The target is a copper-binding protein from Pseudomonadota.

Target sequence: MTFLARTLLAAWLAVSFAASSHAQATQTSASADEAMSSGEVRKIDRSAGKLTIKHGPLRNLGMGGMTMAFRVQDPAMLDAVQVGDRIRFVAEQPNGQLTVTRIEKQN

Starting antibody Fv, numbered sequentially along each chain: VH: QVQLQQSGAELMNPGASVKISCKSTGYSITDADIEWVKQRPGHGLEWMGEINPEVGKANHNEKFKGKAIFTADASSNTAYMELSSLTSEDSAVYYCARDQDTPTEYDYYWGQGTLVTVSA VL: DVLMTQTPLSLPVSLGDQASISCRSSQTFLESNEPIDLEWYLQKPGQSPKLLIYKVSNLYSGVPDRVSGSGSGTDFTLKISRVEAEDLGVYYCFQRELDLNTFGGGTKLEIK

In silico complex, binder last:
């Protein structure tokens, strides 16, 4: 599960808590929550490194809800989910390609 | 020429159960969620819930939990809704529908509706 | 749950009039800038609902451009610039989020 690795990415955003911080989701979550979107995994294409997600609004990208394919930044993300899972995720467009940079199961 | 073809009208006794079918032609039902909508005579539309036919996972409007069961059979390209413990309040037209919004198009279909009448 | 309130419940018009139908949600869609997943349907007697508008303002294929949608926040409007007989029926707004779908109560567009 890549959530802990992504939460520790917040360490370079939340360096001010290096001494004692653990509720990694709290400080980094304020920034990540603004970019987080909800969705349901419709398809997993392991050979292409893609997830098809029926998602709600992608507020950080100004996109409405739809069903579309995303690349994943870390191939391990494909192993963290199953078709039918509800998820929270961050999508970004490095070089114009929609890419999941963070993913969590809901429930 | 994509269609959602629903089973015919049903006249039911109180307390019985009924199962309504929704057959897709032209597209696989696993391509999108199948939604169910209720409309009582003289009333508006009420969203009942949906099923992901690929994995059989349903999501219900809370009002219809325990009343409706959604299933799907990919091999027959058919979705189903079963209503249990029928009362006069279940007398309505029931629609199945699907939509899928993709970057290239909005894909939208409704069935013709199935009238369920629960006798007194 | 999101409650969608439509006004008016009945809108009597003459052919050629402009018509305007309002849909208001009980909640602001959280942090929703755009696009909001709000749809408009027209239902004629004995027929299935037909999609007119999706995502607030996008015209579904085959819908005449005298029909338009607009709105933001909690307030959404469907307009018909010049009502024709084909436009008569009951209009429903519908909000669609991943886990939360709700129809408005309907607005009947009818001849005076």
């Amino acid at each position: 599960m890549t959530f802990l690795a992504r939460t520790l990415l917040a360490a370079w955003l939340a360096v001010s808590f290096a001494a004692s911080s653990h509720a990694q989701a709290t400080q980094t979550s304020a920034s990540a929550d603004e970019a987080m979107s909800s969705g349901e995994v419709r398809k997993i294409d392991r050979s292409a490194g893609k997830l098809t997600i029926k998602h709600g609004p992608l507020r950080n990208l100004g996109m409405g809800g739809m069903t579309m394919a995303f690349r994943v930044q870390d191939p391990a993300m494909l192993d963290a989910v199953q078709v039918g899972d509800r998820i929270r995720f961050v999508a970004e467009q490095p070089n114009g390609q929609l890419t999941v940079t963070r993913i969590e199961k809901q429930n | 020429q994509v269609q959602l073809q629903q089973s015919g009208a049903e006249l039911m006794n109180p307390g019985a159960s009924v199962k309504i079918s929704c057959k897709s032609t032209g597209y696989s039902i696993t391509d999108a969620d199948i939604e169910w909508v209720k409309q009582r005579p003289g009333h508006g539309l009420e969203w009942m819930g949906e099923i992901n036919p690929e994995v059989g996972k349903a999501n219900h409007n809370e009002k219809f939990k325990g009343k409706a069961i959604f299933t799907a059979d990919a091999s027959s390209n058919t979705a189903y809704m079963e209503l249990s413990s029928l009362t006069s309040e279940d007398s309505a037209v029931y629609y199945c529908a699907r939509d899928q919004d993709t970057p290239t198009e909005y894909d939208y279909y409704w069935g013709q509706g199935t009238l369920v009448t629960v006798s007194a | 749950d999101v409650l969608m309130t439509q006004t008016p419940l009945s809108l009597p018009v003459s052919l050629g009039d402009q018509a305007s139908i309002s849909c208001r949600s009980s909640q602001t869609f959280l942090e929703s800038n755009e696009p909001i997943d709000l749809e408009w349907y027209l239902q004629k007697p004995g027929q299935s609902p037909k999609l007119l508008i999706y995502k607030v303002s996008n015209l579904y294929s085959g819908v005449p451009d005298r029909v338009s949608g607009s709105g933001s926040g909690t307030d959404f409007t469907l307009k018909i610039s010049r009502v024709e007989a084909e436009d008569l029926g009951v209009y429903y707004c519908f909000q669609r989020e991943l886990d939360l779908n709700t129809f408005g109560g309907g607005t009947k567009l009818e001849i005076k």

All structures and rankings here were predicted by computer, and none was measured.

The first variant combined heavy-chain Ala32Met + Gln100Ile + Asp101Glu, in CDR-H1 and CDR-H3. The starting design had no reliable docking position, so the old residues had no known partners. The variant ranked lower. It could not be placed reliably either, which left no contacts to explain the difference.

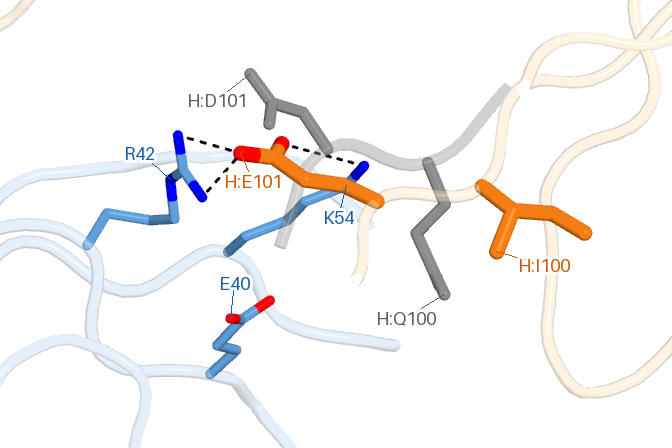
Heavy-chain Asp101Glu and Gln100Ile near target Glu40, Arg42 and Lys54, with old side chains in gray, new ones in orange and target residues in blue. Dashes in these pictures mark polar contacts in a single prediction; only those that persist from model to model count as bonds in the text.

Light-chain Ser32Lys, also made on the starting design, replaced a small polar CDR-L1 residue with a long, positive one. It ranked higher and became the best design so far. The antibody now had a defined position on the target, yet Lys32 made no lasting contact, so its benefit may have been indirect.

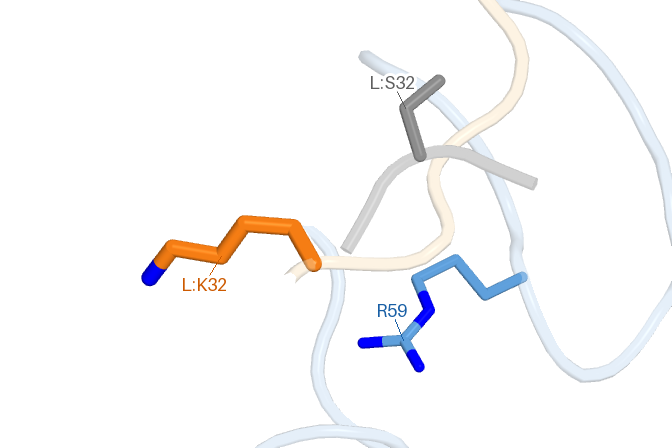
Light-chain Ser32Lys, shown with target Arg59.

Next came heavy-chain Asp31Leu + Asp33Ile with light-chain Leu98Tyr. In CDR-H1, Asp31 had grazed target Arg42, while Asp33 formed salt bridges with target Arg42 and Lys54, close to the target's like-charged Glu40. Leu98, in CDR-L3, had rested against target Ser38, Gly39, Lys54 and Arg86. This combination ranked far lower and had no dependable pose. Lost charge pairing and a bulky new ring were both plausible causes.

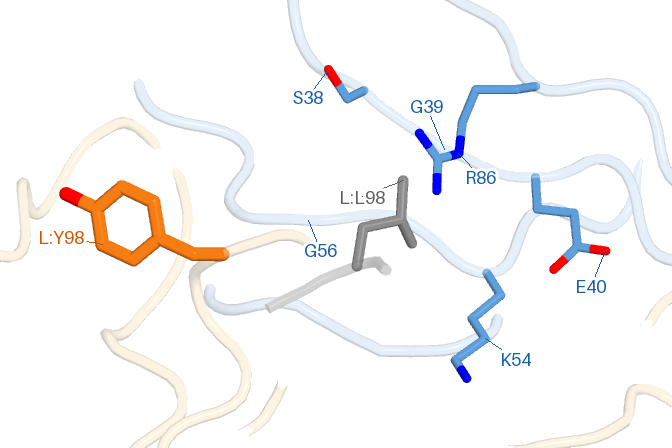
Light-chain Leu98Tyr beside target Ser38, Gly39, Lys54 and Arg86.

Another variant joined heavy-chain Asp101Leu to light-chain Glu34Trp + Lys55His. Asp101 had lain against target Met66 and shared a backbone hydrogen bond with Thr67. Glu34 in CDR-L1 had touched target Pro57, and Lys55 in CDR-L2 had hydrogen-bonded to the backbone of target Gly65. The result ranked lower. Leu101 and His55 preserved those interactions, His55 added target Gly64, and Trp34 spread across target Pro57, Arg59, Met63 and Gly64. However, light-chain Leu98 lost target Gly39 and Lys54, so the new packing may have come at the expense of a more useful fit.

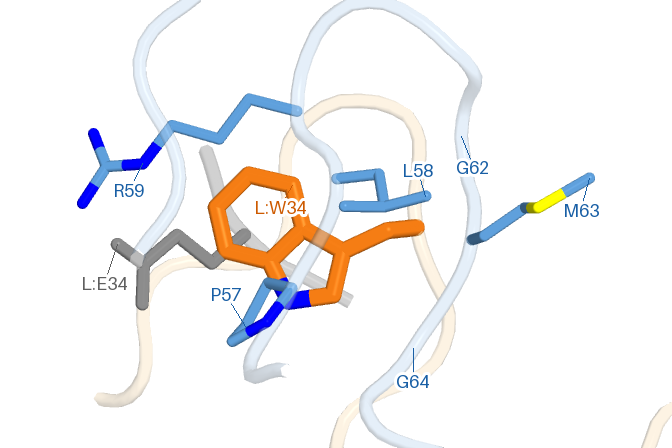
Light-chain Glu34Trp with target Pro57, Arg59, Met63 and Gly64.

Light-chain Leu98Phe changed only the leucine lying against target Ser38, Gly39, Lys54 and Arg86. It ranked lower, and the docking became uncertain. Phenylalanine is also hydrophobic, so the likely problem was shape, with a rigid, flat ring replacing a branched chain.

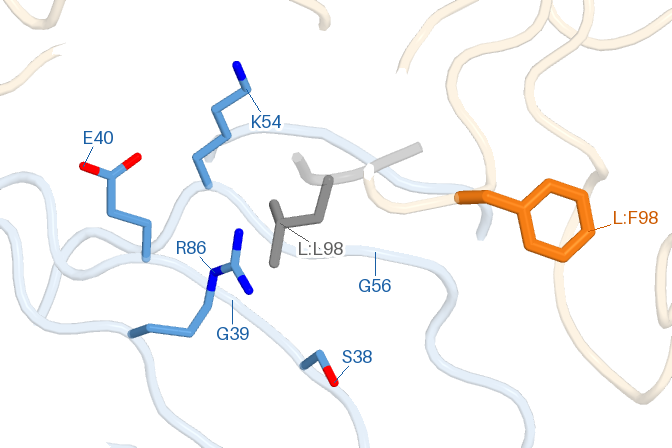
Light-chain Leu98Phe facing target Ser38, Gly39, Lys54 and Arg86.

Heavy-chain Ala32Lys + Pro53Thr + Thr102His touched each heavy-chain CDR. Ala32 had brushed target Arg42, Pro53 had no regular partner, and Thr102 had just reached target Met66 and Thr67. The ranking fell much lower, with no trustworthy pose. A lysine near the target's arginine could have been repelled, or the loops could have changed shape, but the substitutions were not tested separately.

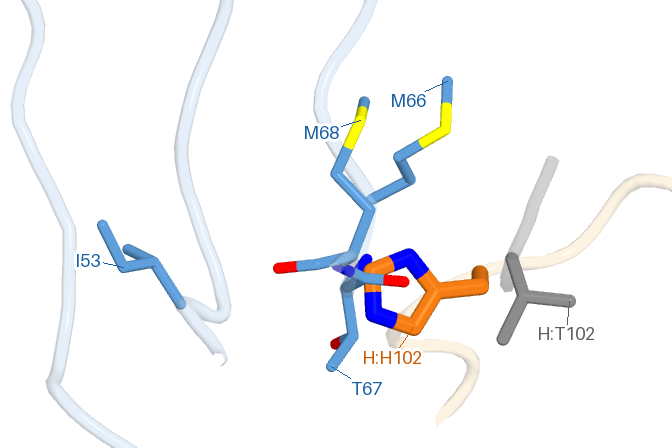
Heavy-chain Thr102His near target Met66, Thr67 and Met68.

Light-chain Leu98His put a polar ring where leucine had met target Ser38, Gly39, Lys54 and Arg86. This too ranked lower and left the binder without a clear position. Although the target's lysine and arginine have charged tips, their stems are hydrocarbon, and leucine probably suited that surface better than a ring did.

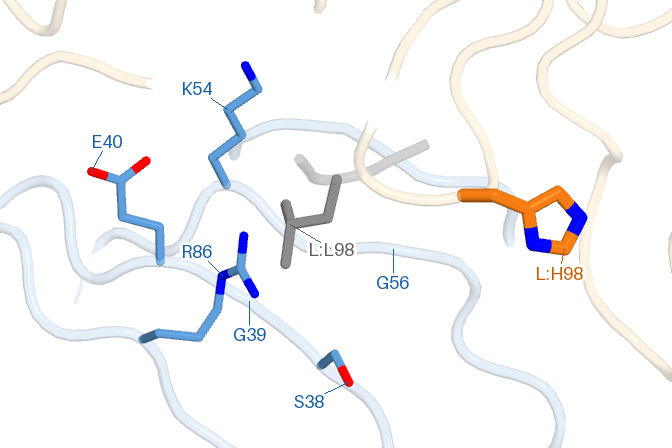
Light-chain Leu98His alongside target Ser38, Gly39, Lys54 and Arg86.

Heavy-chain Asp33Ser replaced the carboxylate paired with target Arg42 and Lys54 by a short hydroxyl side chain. The variant ranked far lower. No reliable pose remained, suggesting that the salt bridges were worth much more than any relief from repulsion by target Glu40.

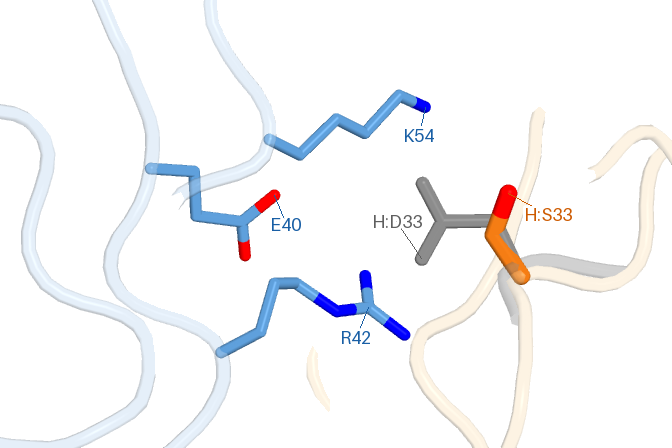
Heavy-chain Asp33Ser with target Glu40, Arg42 and Lys54.

Heavy-chain Asp33Arg reversed the charge at the same spot, among target Glu40, Arg42 and Lys54. It also ranked much lower and could not be docked with confidence. Arginine might in principle have paired with Glu40, but it would have brought bulk and positive charge next to the target's basic side chains.

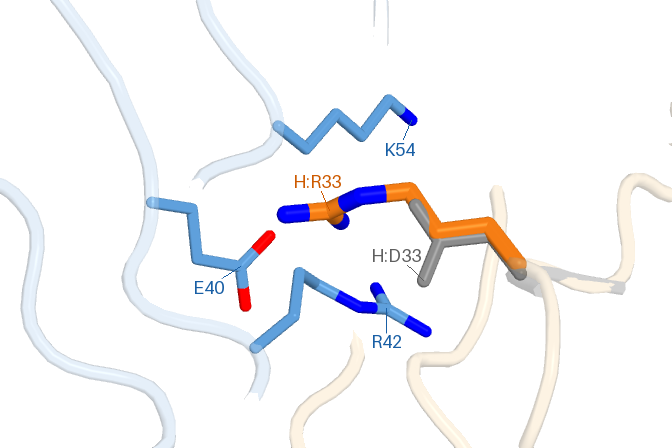
Heavy-chain Asp33Arg among target Glu40, Arg42 and Lys54.

Heavy-chain Pro53Asn was then combined with light-chain Lys32Leu + Asp37Leu. Neither Pro53 nor Lys32 had a consistent target partner, and Asp37 in CDR-L1 had only skimmed target Gly65. The design ranked far lower, and its placement was no longer clear. Direct contacts offered little explanation, though the variant did remove the lysine whose arrival had first brought a defined pose.

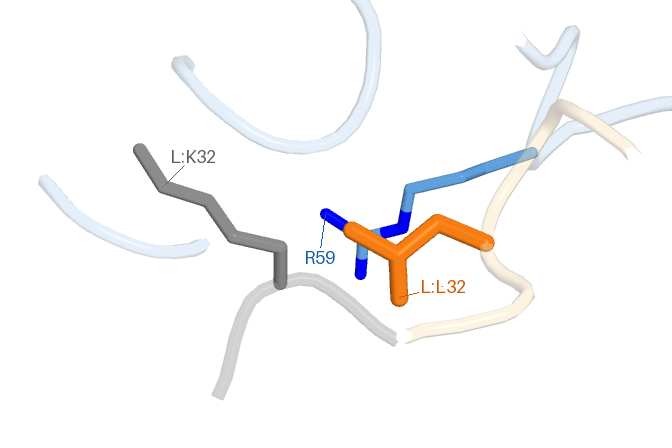
Light-chain Lys32Leu, drawn with target Arg59.

The following variant carried heavy-chain Asp101Asn + Tyr108Asn and light-chain Glu31Tyr. Of the old residues, only Asp101 had engaged the target steadily, at Met66 and the Thr67 backbone. This one ranked higher, and all three substitutions were carried forward in the best design so far. Asn101 kept the earlier contacts and added a hydrogen bond to the backbone of target Gly65. Its amide can donate to a backbone carbonyl, which a charged aspartate cannot. Tyr31 in CDR-L1 settled against target Arg59, a common pairing for an aromatic ring, while Asn108 in CDR-H3 found no partner. Either new contact could have helped, but neither was isolated.

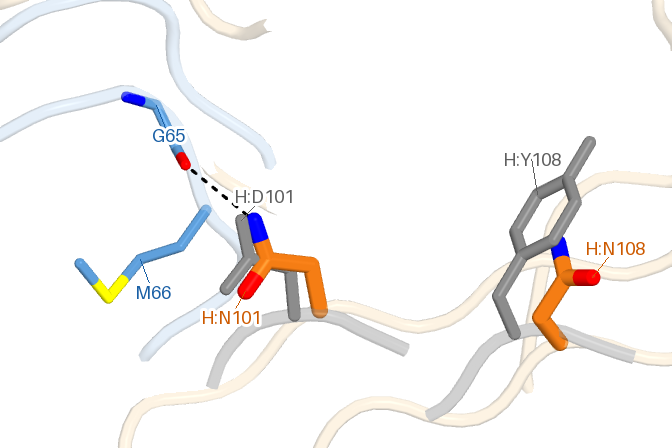
Heavy-chain Asp101Asn and Tyr108Asn, with target Gly65 and Met66.

Light-chain Glu34Gly removed the side chain that had leaned on target Pro57. It ranked lower than the new best design so far. Gly34 made no stable contact, and light-chain Leu98 lost target Lys54, His55 and Arg86. The tryptophan variant had also disturbed Leu98, so glutamate here may have helped seat the light chain as a whole.

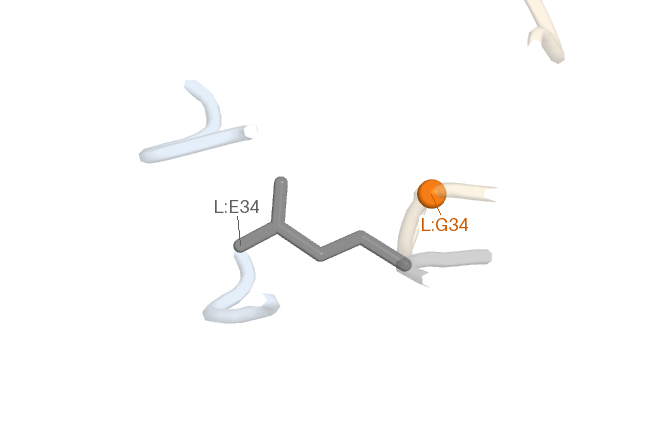
Light-chain Glu34Gly, with no target residue near enough to draw.

Heavy-chain Lys57Asp changed a CDR-H2 residue that had hydrogen-bonded to the backbone of target Gly84. The variant ranked far lower and lacked a credible pose. Lysine can reach out and donate a hydrogen bond to a carbonyl, whereas aspartate is shorter and an acceptor, so it probably could not hold this loop of the target.

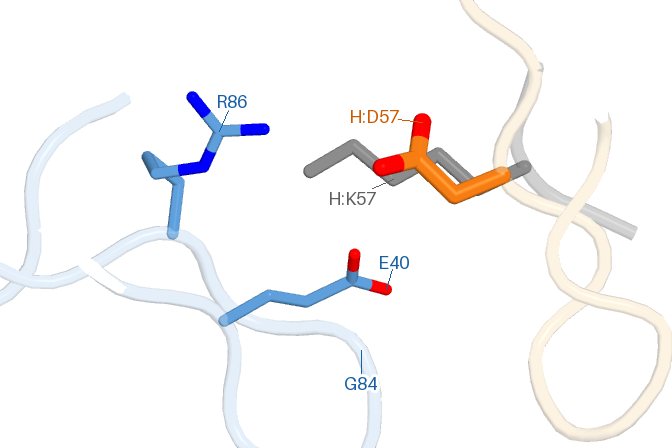
Heavy-chain Lys57Asp near target Glu40, Gly84 and Arg86.

Heavy-chain Gln100Val was tried with light-chain Phe29Leu + Glu34Gly. Gln100 and Phe29 had made no regular target contact, while Glu34 had touched target Pro57. Together they ranked much lower. Val100 and Leu29 still had no partners, and Gly34 only grazed target Gly62 and Met63. Light-chain Lys32 gained a salt bridge with the target's own Glu34, and light-chain Pro35 met target Gly64, but light-chain Leu98 lost target Ser38, Lys54 and His55. The drop exceeded that of Glu34Gly alone, hinting that one or both of the other replaced residues supported loop shape.

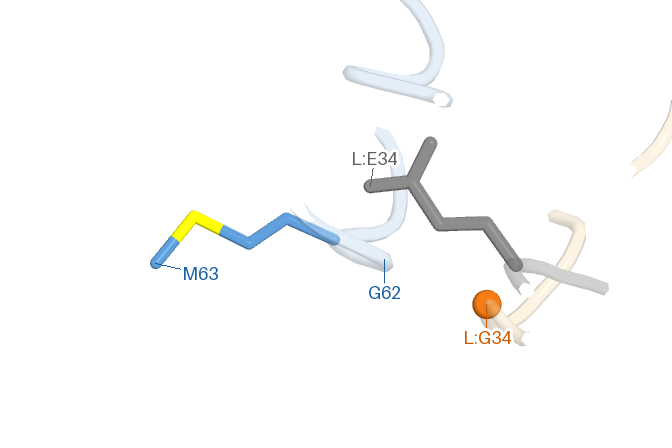
Light-chain Glu34Gly beside target Gly62 and Met63.

Light-chain Leu98Val shortened the side chain that by now lay against target Ser38, Gly39, Lys54, His55 and Arg86. It ranked far lower. Val98 only just reached Ser38 and Arg86, apparently too short to fill the site. Together with the ring substitutions, this suggested that both leucine's length and its shape mattered.

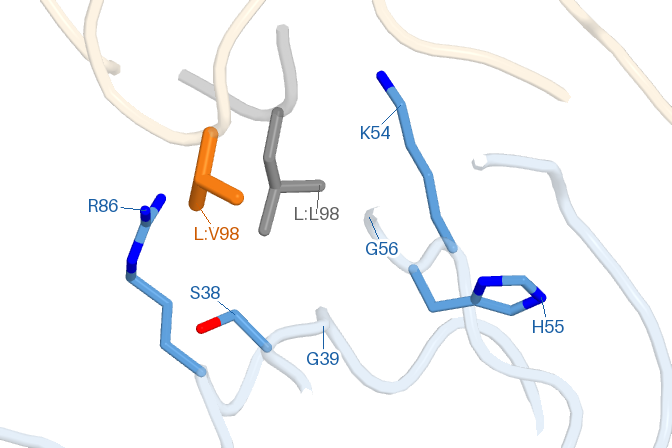
Light-chain Leu98Val with target Ser38, Gly39, Lys54, His55 and Arg86.

Heavy-chain Asp99Thr removed a negative charge at the base of CDR-H3, where the aspartate had no steady target partner. The variant ranked higher and took over as the best design so far. Thr99 had no partner either, so contacts did not explain the gain, though an effect on the loop's conformation was possible.

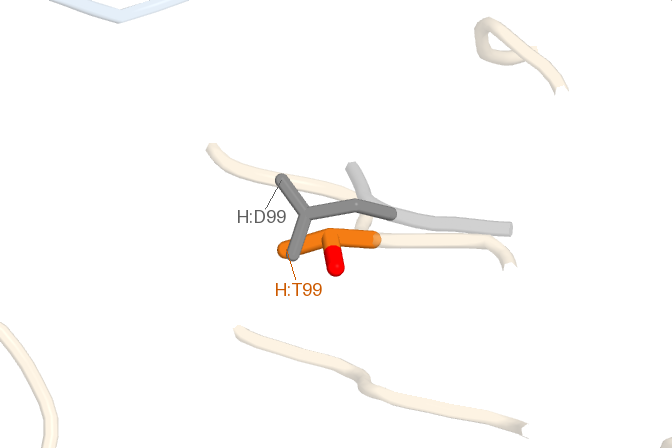
Heavy-chain Asp99Thr, with no target residue within drawing range.

Heavy-chain Asn101Trp + Pro103Asn came with light-chain Asp99Gln. Asn101 had engaged target Gly65, Met66 and Thr67, Pro103 had nestled against target Met66 and Met68, and light-chain Asp99 in CDR-L3 had formed a salt bridge with target Arg86. The combination ranked far lower, with no convincing pose. It gave up a small hydrogen-bonding amide, a rigid nonpolar contact and a charge pair at once, and any of these losses could have contributed.

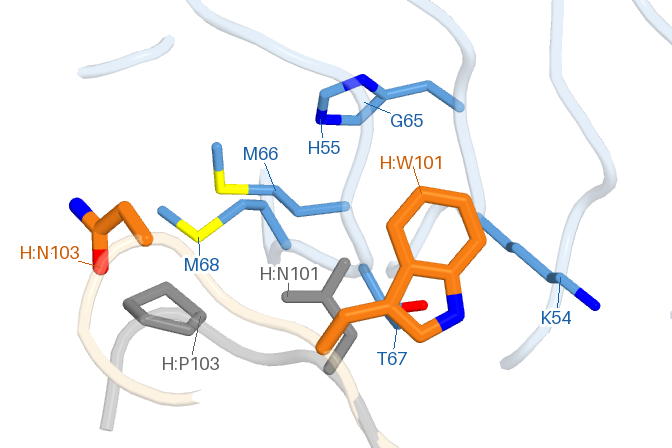
Heavy-chain Asn101Trp and Pro103Asn along target Gly65, Met66, Thr67 and Met68.

Heavy-chain Asp33Asn kept the size of the residue that paired with target Arg42 and Lys54 but removed its charge. This variant ranked much lower. Asn33 hydrogen-bonded to target Glu40 and Arg42, and the pose shifted. Heavy-chain Lys57 traded its hydrogen bond to target Gly84 for packing there and a salt bridge with target Asp85. Light-chain Lys32 gained a backbone hydrogen bond with target Gly62, while light-chain Tyr31 and Glu34 lost target Arg59 and Pro57, respectively. Since serine, arginine and even this close mimic all ranked far lower, the negative charge itself was probably what counted.

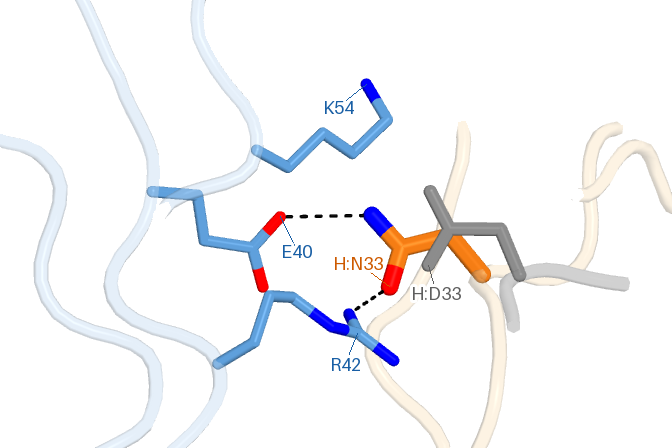
Heavy-chain Asp33Asn facing target Glu40, Arg42 and Lys54.

The best design overall carried heavy-chain Asp99Thr + Asp101Asn + Tyr108Asn and light-chain Glu31Tyr + Ser32Lys. It ranked far higher than the starting design and had a confidently predicted interface.

Final sequence: VH: QVQLQQSGAELMNPGASVKISCKSTGYSITDADIEWVKQRPGHGLEWMGEINPEVGKANHNEKFKGKAIFTADASSNTAYMELSSLTSEDSAVYYCARTQNTPTEYDNYWGQGTLVTVSA VL: DVLMTQTPLSLPVSLGDQASISCRSSQTFLYKNEPIDLEWYLQKPGQSPKLLIYKVSNLYSGVPDRVSGSGSGTDFTLKISRVEAEDLGVYYCFQRELDLNTFGGGTKLEIK

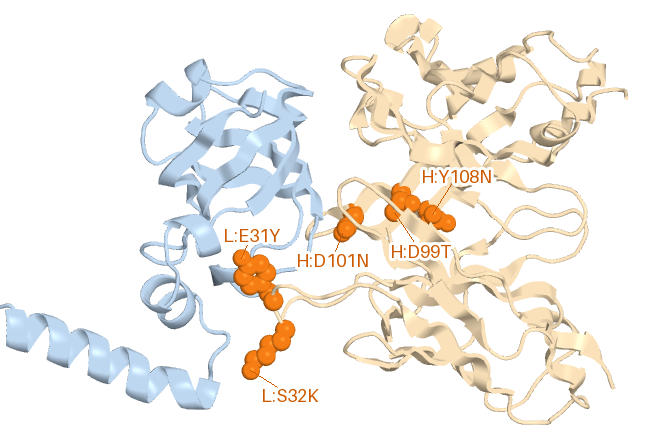
The whole final complex, with the target in pale blue, the binder in pale orange and the side chains that differ from the start as orange spheres.

Against this target, the predictions favored an aspartate at heavy-chain 33 to pair with target Arg42 and Lys54, and a leucine at light-chain 98 to fit against target Ser38, Lys54, His55 and Arg86. They also favored a long hydrogen-bond donor, lysine, at heavy-chain 57 for the target's Gly84 backbone. Light-chain Glu34 was worth keeping as well: in the final model it lay on target Pro57 and formed a salt bridge with Arg59.

Other contacts were never tested singly. Heavy-chain Asn101 and Pro103 supplied backbone hydrogen bonding and nonpolar packing along target Gly65 to Met68, light-chain Tyr31 covered target Arg59, and light-chain Asp99 paired with target Arg86. Heavy-chain Glu50, Asn52 and Val55, which were never varied, met target Lys54, Glu40 and Val83, respectively. Light-chain Lys32 and heavy-chain Thr99 each helped without a steady target contact.

The predictions argued against neutralizing or reversing heavy-chain Asp33, making heavy-chain 57 acidic, putting a ring or a shorter side chain at light-chain 98, and cutting light-chain Glu34 back to glycine. New contacts elsewhere did not make up for loosening the fit of light-chain Leu98 or losing the charge of heavy-chain Asp33.